A tyrosine sits among acidic side chains on a helix of the Rho-binding antiterminator from Paraglaciecola. This helix and the strands beside it form the target site for a 63-residue helical minibinder. All structures and binding effects described here come from computation, not from measurement.

Target sequence: MEVNKGIACDLYDYLEIACMYRYQIRLILKSGEVLLGVPKTTVIEDKKELLLLECGSNQRQKIATLNLKTMEVLTANAKFTRIEF

Starting binder sequence: NSPKDMLRERFRRLEALRGNVKSPENKASYAYIVEQVAKVDAMSDQEALELMKKVLALILALQ

Structure prediction before any mutation:
């Protein structure tokens, strides 16, 4: 149901926009884990949607998009600054 | 929301912007997207995800 605001279509659009513009972001996961990096793309693996996040010198993490809680945009003059999933 | 449902919604947004499709590149992109969306029922989730990215990119270019 769309009342789970974490993966509504417009929230998903913000994630893809961040990938397209290569924003520097801070992700807060539902677990409380905090990750910093540049989102690269989304993919589907094993029927799960994953975000590929580049976290430093050639280090990438795959994060299930259902685990996202908050995305904060650190890049100046971005089209948006904070998304709650 | 399945990738196919999200693709259908984004395509409706793109259709509302059809009047802004002016350049040859954007006309070609729009025509391709229309052709692929006509086959949406046969798409895999991965194919729908990849097409969604193209649809959103065109929407942003037209705004």

On the binder's first helix, Met6 rests against target Tyr12, and Arg10 forms a salt bridge with target Asp13. On its third helix, Gln46 hydrogen-bonds to the backbone of target Ile44, and Leu49 lies against target Val43 and Ile44. Binder Lys53 lies along target Glu16 and hydrogen-bonds to Thr41 and the Thr42 backbone. Binder Leu56 and Ala57 meet target Met20, with Leu56 also reaching Asp13. All mutations are in the binder, and each variant is made from and compared with the parent sequence, the best design up to that point.

Asn1Arg + Leu49Ile + Glu50Lys is predicted to impair binding. In the parent, binder Asn1 has no lasting contact and Glu50 only grazes target Thr42, whereas Leu49 packs against the target strand. Isoleucine branches closer to the backbone and may fit there less well, but the variant cannot be placed reliably on the target, so the cause is uncertain.

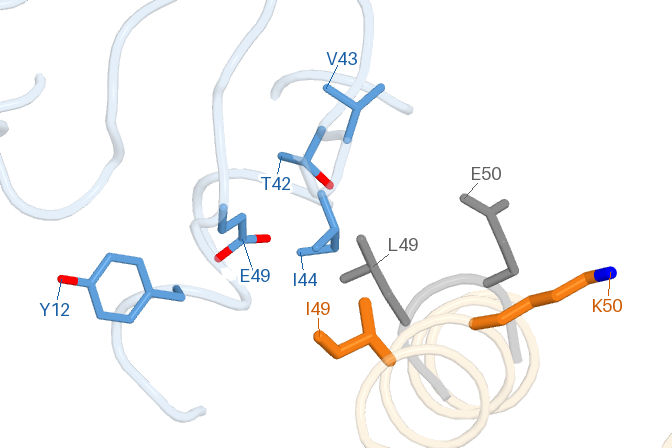
Leu49Ile and Glu50Lys near target Thr42, Val43 and Ile44, with old side chains in gray, new ones in orange and target residues in blue. Dashes in these pictures mark polar contacts in a single prediction; a bond that most other predictions lack is treated as absent in the text.

After Met6Phe + Glu9His, the computed affinity is lower. A rigid ring replaces the flexible methionine against target Tyr12, and binder position 9, which has no stable partner, loses its negative charge. No dependable binding geometry emerges, and either mutation could be responsible.

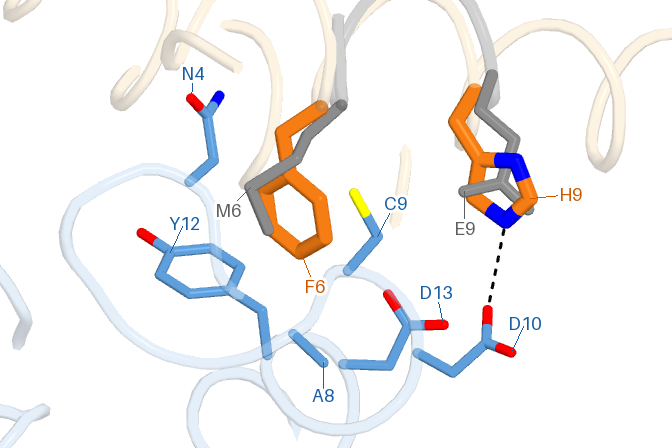
Met6Phe and Glu9His near target Cys9, Tyr12 and Asp13.

Met6Val + Leu49Ile + Leu60Glu behaves in the model as a compromised binder, with no well-defined complex. Valine may be too short to reach target Tyr12, and the side chain against target Val43 and Ile44 again changes shape. Glutamate also brings a charge to where binder Leu60 brushes the largely nonpolar target residues Ile17, Met20 and Tyr21.

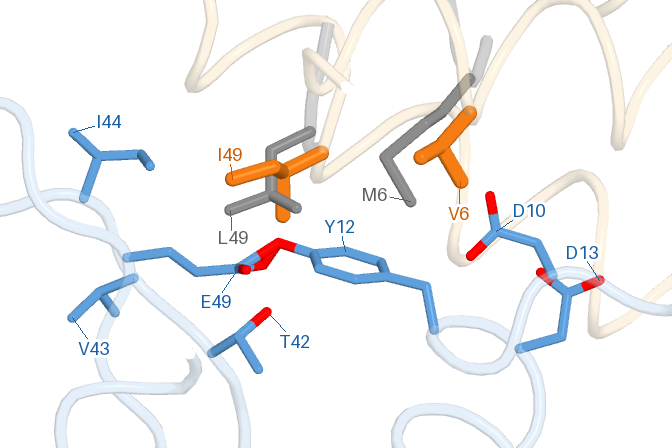
Leu49Ile and Met6Val near target Tyr12, Val43 and Ile44.

The predicted effect of Arg10Ala + Leu49Phe + Glu50Arg is detrimental. Alanine cannot maintain the salt bridge to target Asp13, and phenylalanine may crowd target Val43 and Ile44. Both are plausible costs, although the variant's position on the target is too uncertain to confirm either.

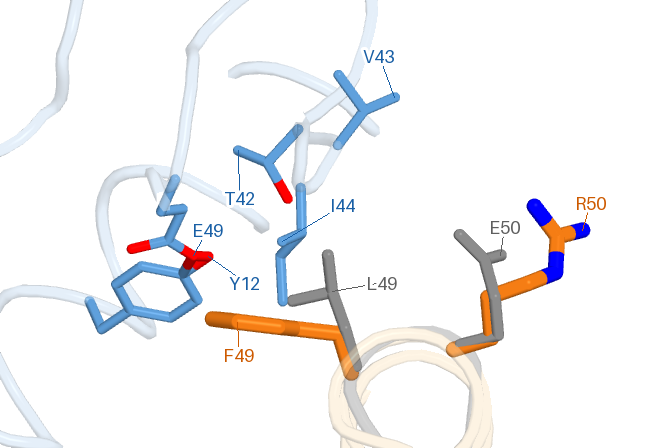
Leu49Phe and Glu50Arg, laid onto the parent's pose, near target Thr42, Val43 and Ile44.

According to the prediction, Asn1Arg + Arg13Tyr + Gln46Leu makes the binder worse at holding the target, and its binding mode is unresolved. Of the original side chains, only binder Gln46 makes a steady contact. Leucine cannot reproduce that hydrogen bond to the backbone of target Ile44, which may account for the decline.

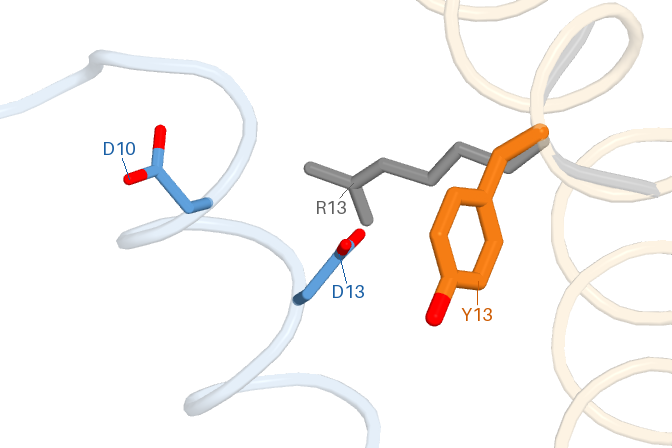
Arg13Tyr, laid onto the parent's pose, near target Asp10 and Asp13.

The model indicates that Pro3Glu + Leu49Asp + Leu56Gly weakens the interface. It offers no trustworthy structure, but the chemistry suggests why. Acidic groups replace nonpolar ones beside target Ile44, while glycine removes the side chain covering target Met20 and tends to destabilize a helix.

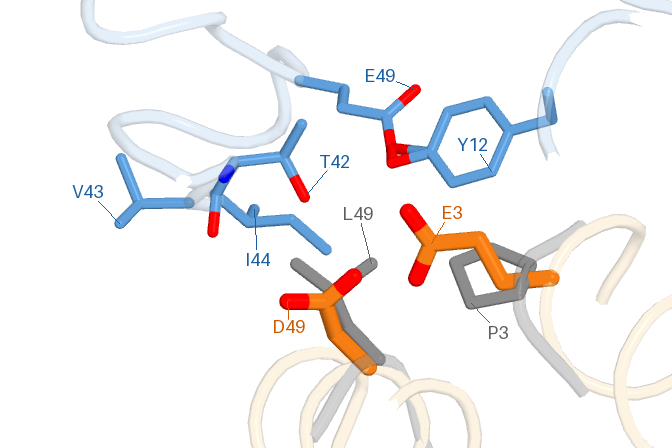
Leu49Asp and Pro3Glu, laid onto the parent's pose, near target Val43, Ile44 and Glu49.

Pro3Tyr + Asp5Glu + Leu49Val is predicted to improve binding. Where proline only skims target Ile44, tyrosine packs against target Lys5, Ile44 and Glu49 and hydrogen-bonds to Glu49. Binder Val49 retains the contact with target Ile44 but gives up Val43, and binder Glu5 finds no steady partner. Elsewhere, binder Arg10 gains a salt bridge to target Glu16, binder Asp45 pairs with target Lys5, and binder Leu56 leaves target Asp13.

Tyrosine, offering both a broad ring and a hydroxyl, is the likeliest contributor, though its effect is not isolated. All three mutations enter the parent sequence.

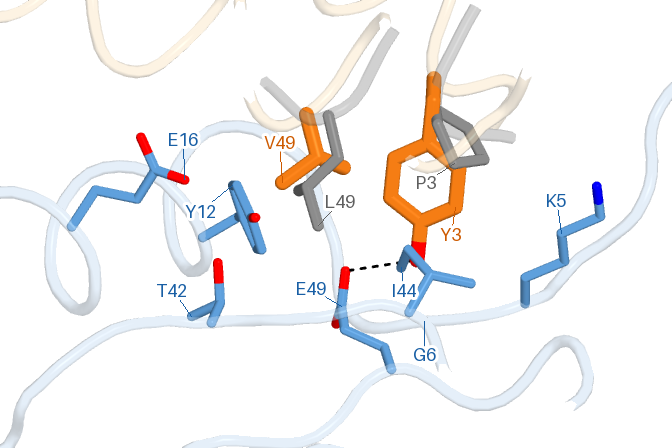
Leu49Val and Pro3Tyr near target Lys5, Ile44 and Glu49.

After Gln46His + Lys53Glu + Leu56Phe, the expected affinity is much lower, and no convincing complex forms. The mutations disturb the binder's hydrogen bonds to target Thr41, Thr42 and Ile44, along with the packing of Leu56 on target Glu16, Ile17 and Met20. Glutamate at position 53 may be especially costly, since it puts a negative charge near target Glu16.

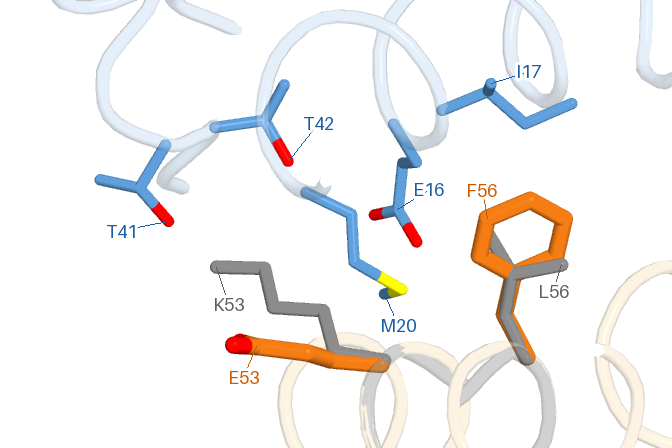
Leu56Phe and Lys53Glu, laid onto the parent's pose, near target Glu16, Met20, Thr41 and Thr42.

Met6Phe + Met52Arg behaves in the model as a greatly improved binder. Binder Met52 makes only glancing contact with target Tyr12 and Glu16, but arginine forms salt bridges with target Glu16 and Glu49. Binder Phe6 packs against target Cys9 and Tyr12, as methionine does in the parent. The binder also shifts: its Tyr3 leaves target Lys5 and trades its earlier hydrogen bond for bonds to the backbone of target Lys47 and Glu49. Binder Lys53 adds a hydrogen bond to target Thr42, and binder Asp45 no longer packs against target Lys5.

A positive group between acidic side chains is an appealing explanation, particularly as Met6Phe appeared earlier in a poorer variant. That variant had a different parent and also carried Glu9His, however, so the credit cannot be divided. Both mutations are carried forward.

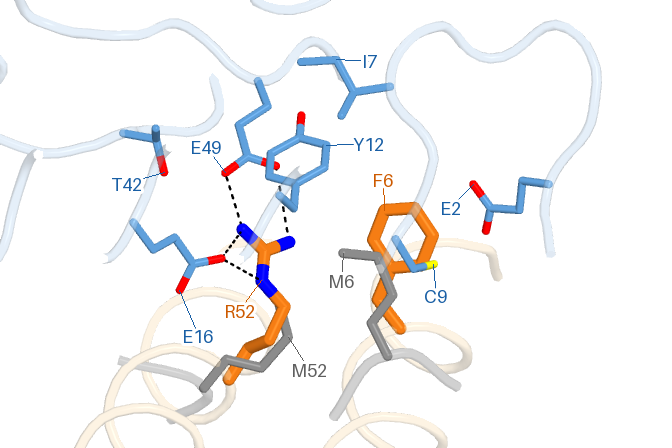
Met6Phe and Met52Arg near target Cys9, Tyr12, Glu16 and Glu49.

The computed effect of Glu5Met + Arg13Gln + Arg52Gln is strongly detrimental, leaving no reliable pose. In the current parent, binder Arg13 pairs with target Asp13, and binder Arg52 with target Glu16 and Glu49. Glutamine is polar but uncharged, so the loss of these salt bridges probably matters more than the change at position 5, which has no regular contact.

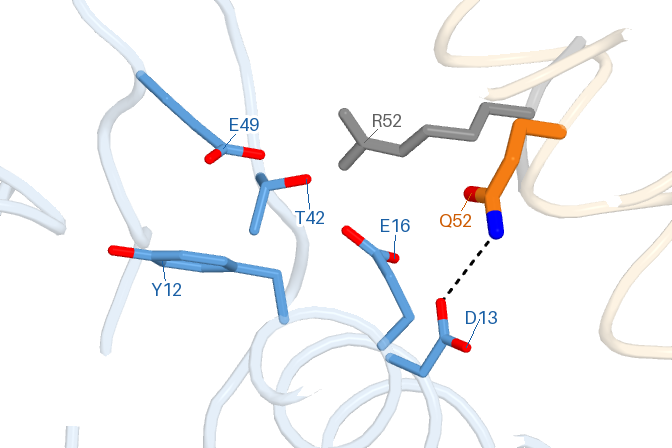
Arg52Gln near target Tyr12, Glu16 and Glu49.

According to the prediction, Glu9Leu + Arg13Asn + Arg52Tyr makes the binder much worse at holding the target. Binder Tyr52 packs against target Tyr12 and Glu16 and hydrogen-bonds to Asp13, but the salt bridges from positions 13 and 52 are gone, and binder Leu9 scarcely reaches target Cys9. As the pose shifts, binder Tyr3 loses its bonds to the target backbone and binder Arg10 parts from target Glu16. Binder Lys53 and Ala57 gain packing on target Glu16 and Met20, respectively. The new contacts appear to be a poor exchange for charge pairing on this acidic surface.

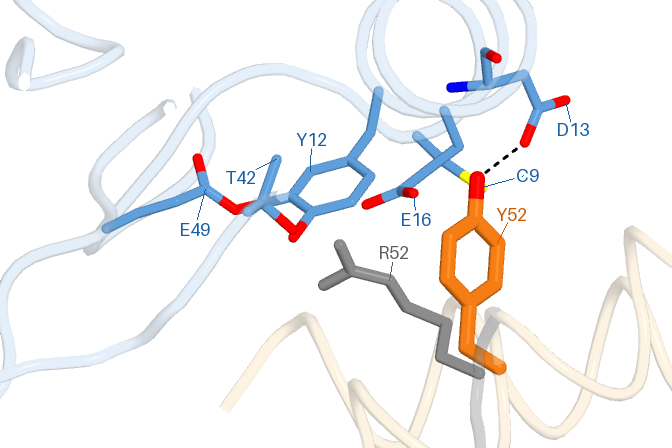
Arg52Tyr near target Tyr12, Asp13, Glu16 and Glu49.

The model indicates that Tyr3Asn + Asp45Tyr + Arg52Tyr severely weakens the interface, and it settles on no clear arrangement. Asparagine probably lacks the reach and surface that let binder Tyr3 cover target Ile44 while bonding to the nearby backbone. Position 52 again loses its charge, and position 45 gains bulk beside target Ile44.

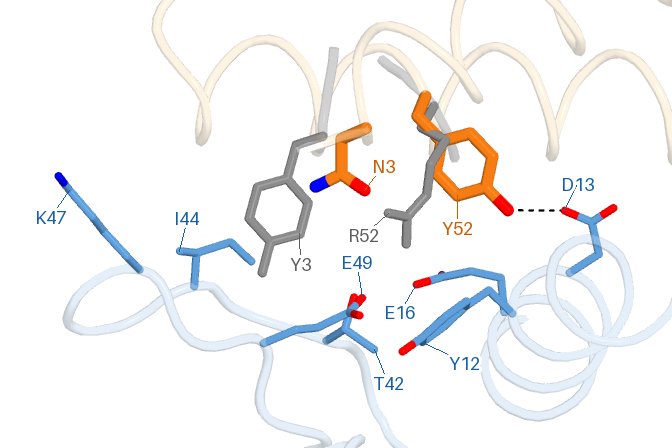
Arg52Tyr and Tyr3Asn near target Glu16, Ile44, Lys47 and Glu49.

Ser2Gln + Phe6Leu + Arg52Lys is predicted to impair binding greatly, despite its conservative chemistry. Binder Ser2 has no persistent contact. Leucine offers target Cys9 and Tyr12 less surface than phenylalanine, and lysine may span target Glu16 and Glu49 less well than arginine's broad guanidinium group. Without a credible structure, these possibilities cannot be separated.

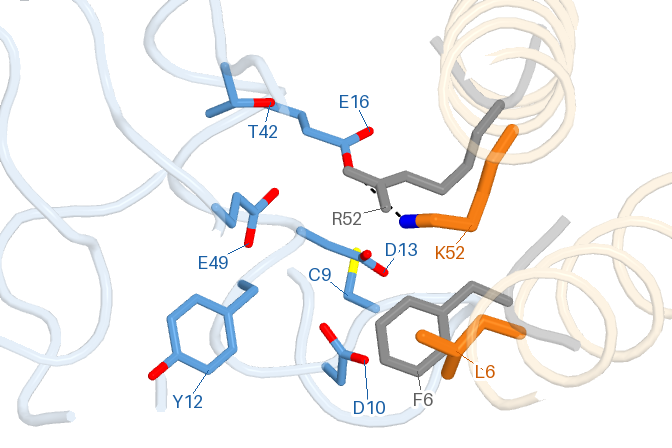
Phe6Leu and Arg52Lys near target Cys9, Tyr12, Glu16 and Glu49.

After Arg18Glu + Ala31Glu + Ala57Lys, the computed affinity is higher. Binder positions 18 and 31 make no steady target contact before or after mutation, and Lys57 only brushes target Met20, as alanine does. The contacts therefore do not explain the gain. All three mutations join the parent sequence.

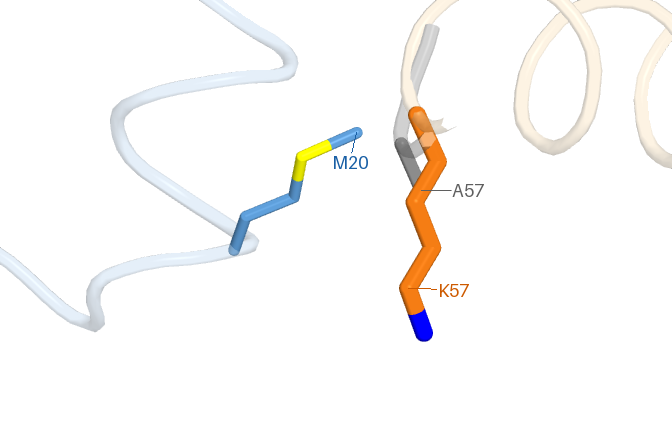
Ala57Lys beside target Met20.

Arg10Glu + Asp45Ala behaves in the model as a badly compromised binder that cannot be confidently positioned. Binder Asp45 only skims target Ile44 and Lys47, whereas binder Arg10 forms salt bridges with target Asp13 and Glu16. Reversing that charge probably turns attraction into repulsion, consistent with the earlier decline of the variant containing Arg10Ala.

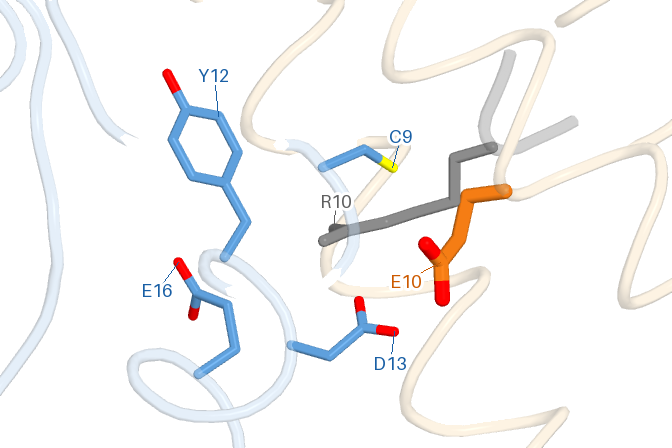
Arg10Glu near target Asp13 and Glu16.

The predicted effect of Phe6Leu + Leu60Phe is strongly detrimental, and the binding geometry is again uncertain. The ring against target Cys9 and Tyr12 is removed, while a new one is introduced where binder Leu60 fits against target Ile17 and Met20. Lost packing at the first site or crowding at the second could be responsible.

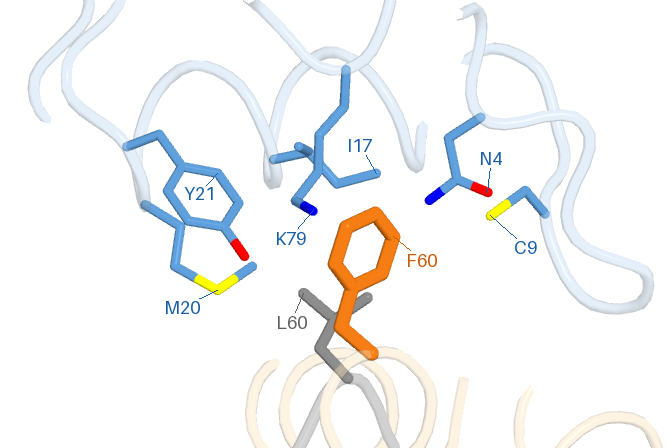
Leu60Phe near target Ile17, Met20 and Tyr21.

The best design overall carries Pro3Tyr + Asp5Glu + Met6Phe + Arg18Glu + Ala31Glu + Leu49Val + Met52Arg + Ala57Lys. It is predicted to bind far better than the starting design, and its interface is modelled with confidence.

Final binder sequence: NSYKEFLRERFRRLEALEGNVKSPENKASYEYIVEQVAKVDAMSDQEAVELRKKVLKLILALQ

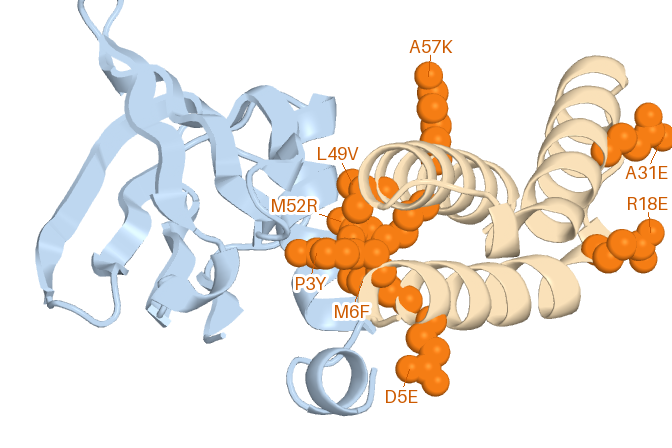
The whole final complex, with the target in pale blue, the binder in pale orange and the side chains that differ from the start as orange spheres.

Because every variant combines mutations, the preferences at individual positions remain inferences. The predictions favor a binder that meets target Asp13, Glu16 and Glu49 with arginines at positions 10, 13 and 52. They favor tyrosine at binder position 3, covering target Ile44 and bonding to the backbone of Lys47 and Glu49, and phenylalanine at position 6, against target Cys9 and Tyr12. Along the target strand, the preferred binder offers a compact Val49 to Ile44, with Gln46 and Lys53 supplying hydrogen bonds to Thr41, Thr42 and Ile44. Leucines at binder positions 56 and 60 cover the patch around target Ile17 and Met20.

The predictions disfavor variants that neutralize or reverse the positive charges facing the acidic patch, and even lysine is a doubtful substitute for binder Arg52. They also argue against shrinking the rings at binder positions 3 and 6, or placing acidic or bulkier side chains at positions 49, 56 and 60, where modestly sized nonpolar residues appear to fit best.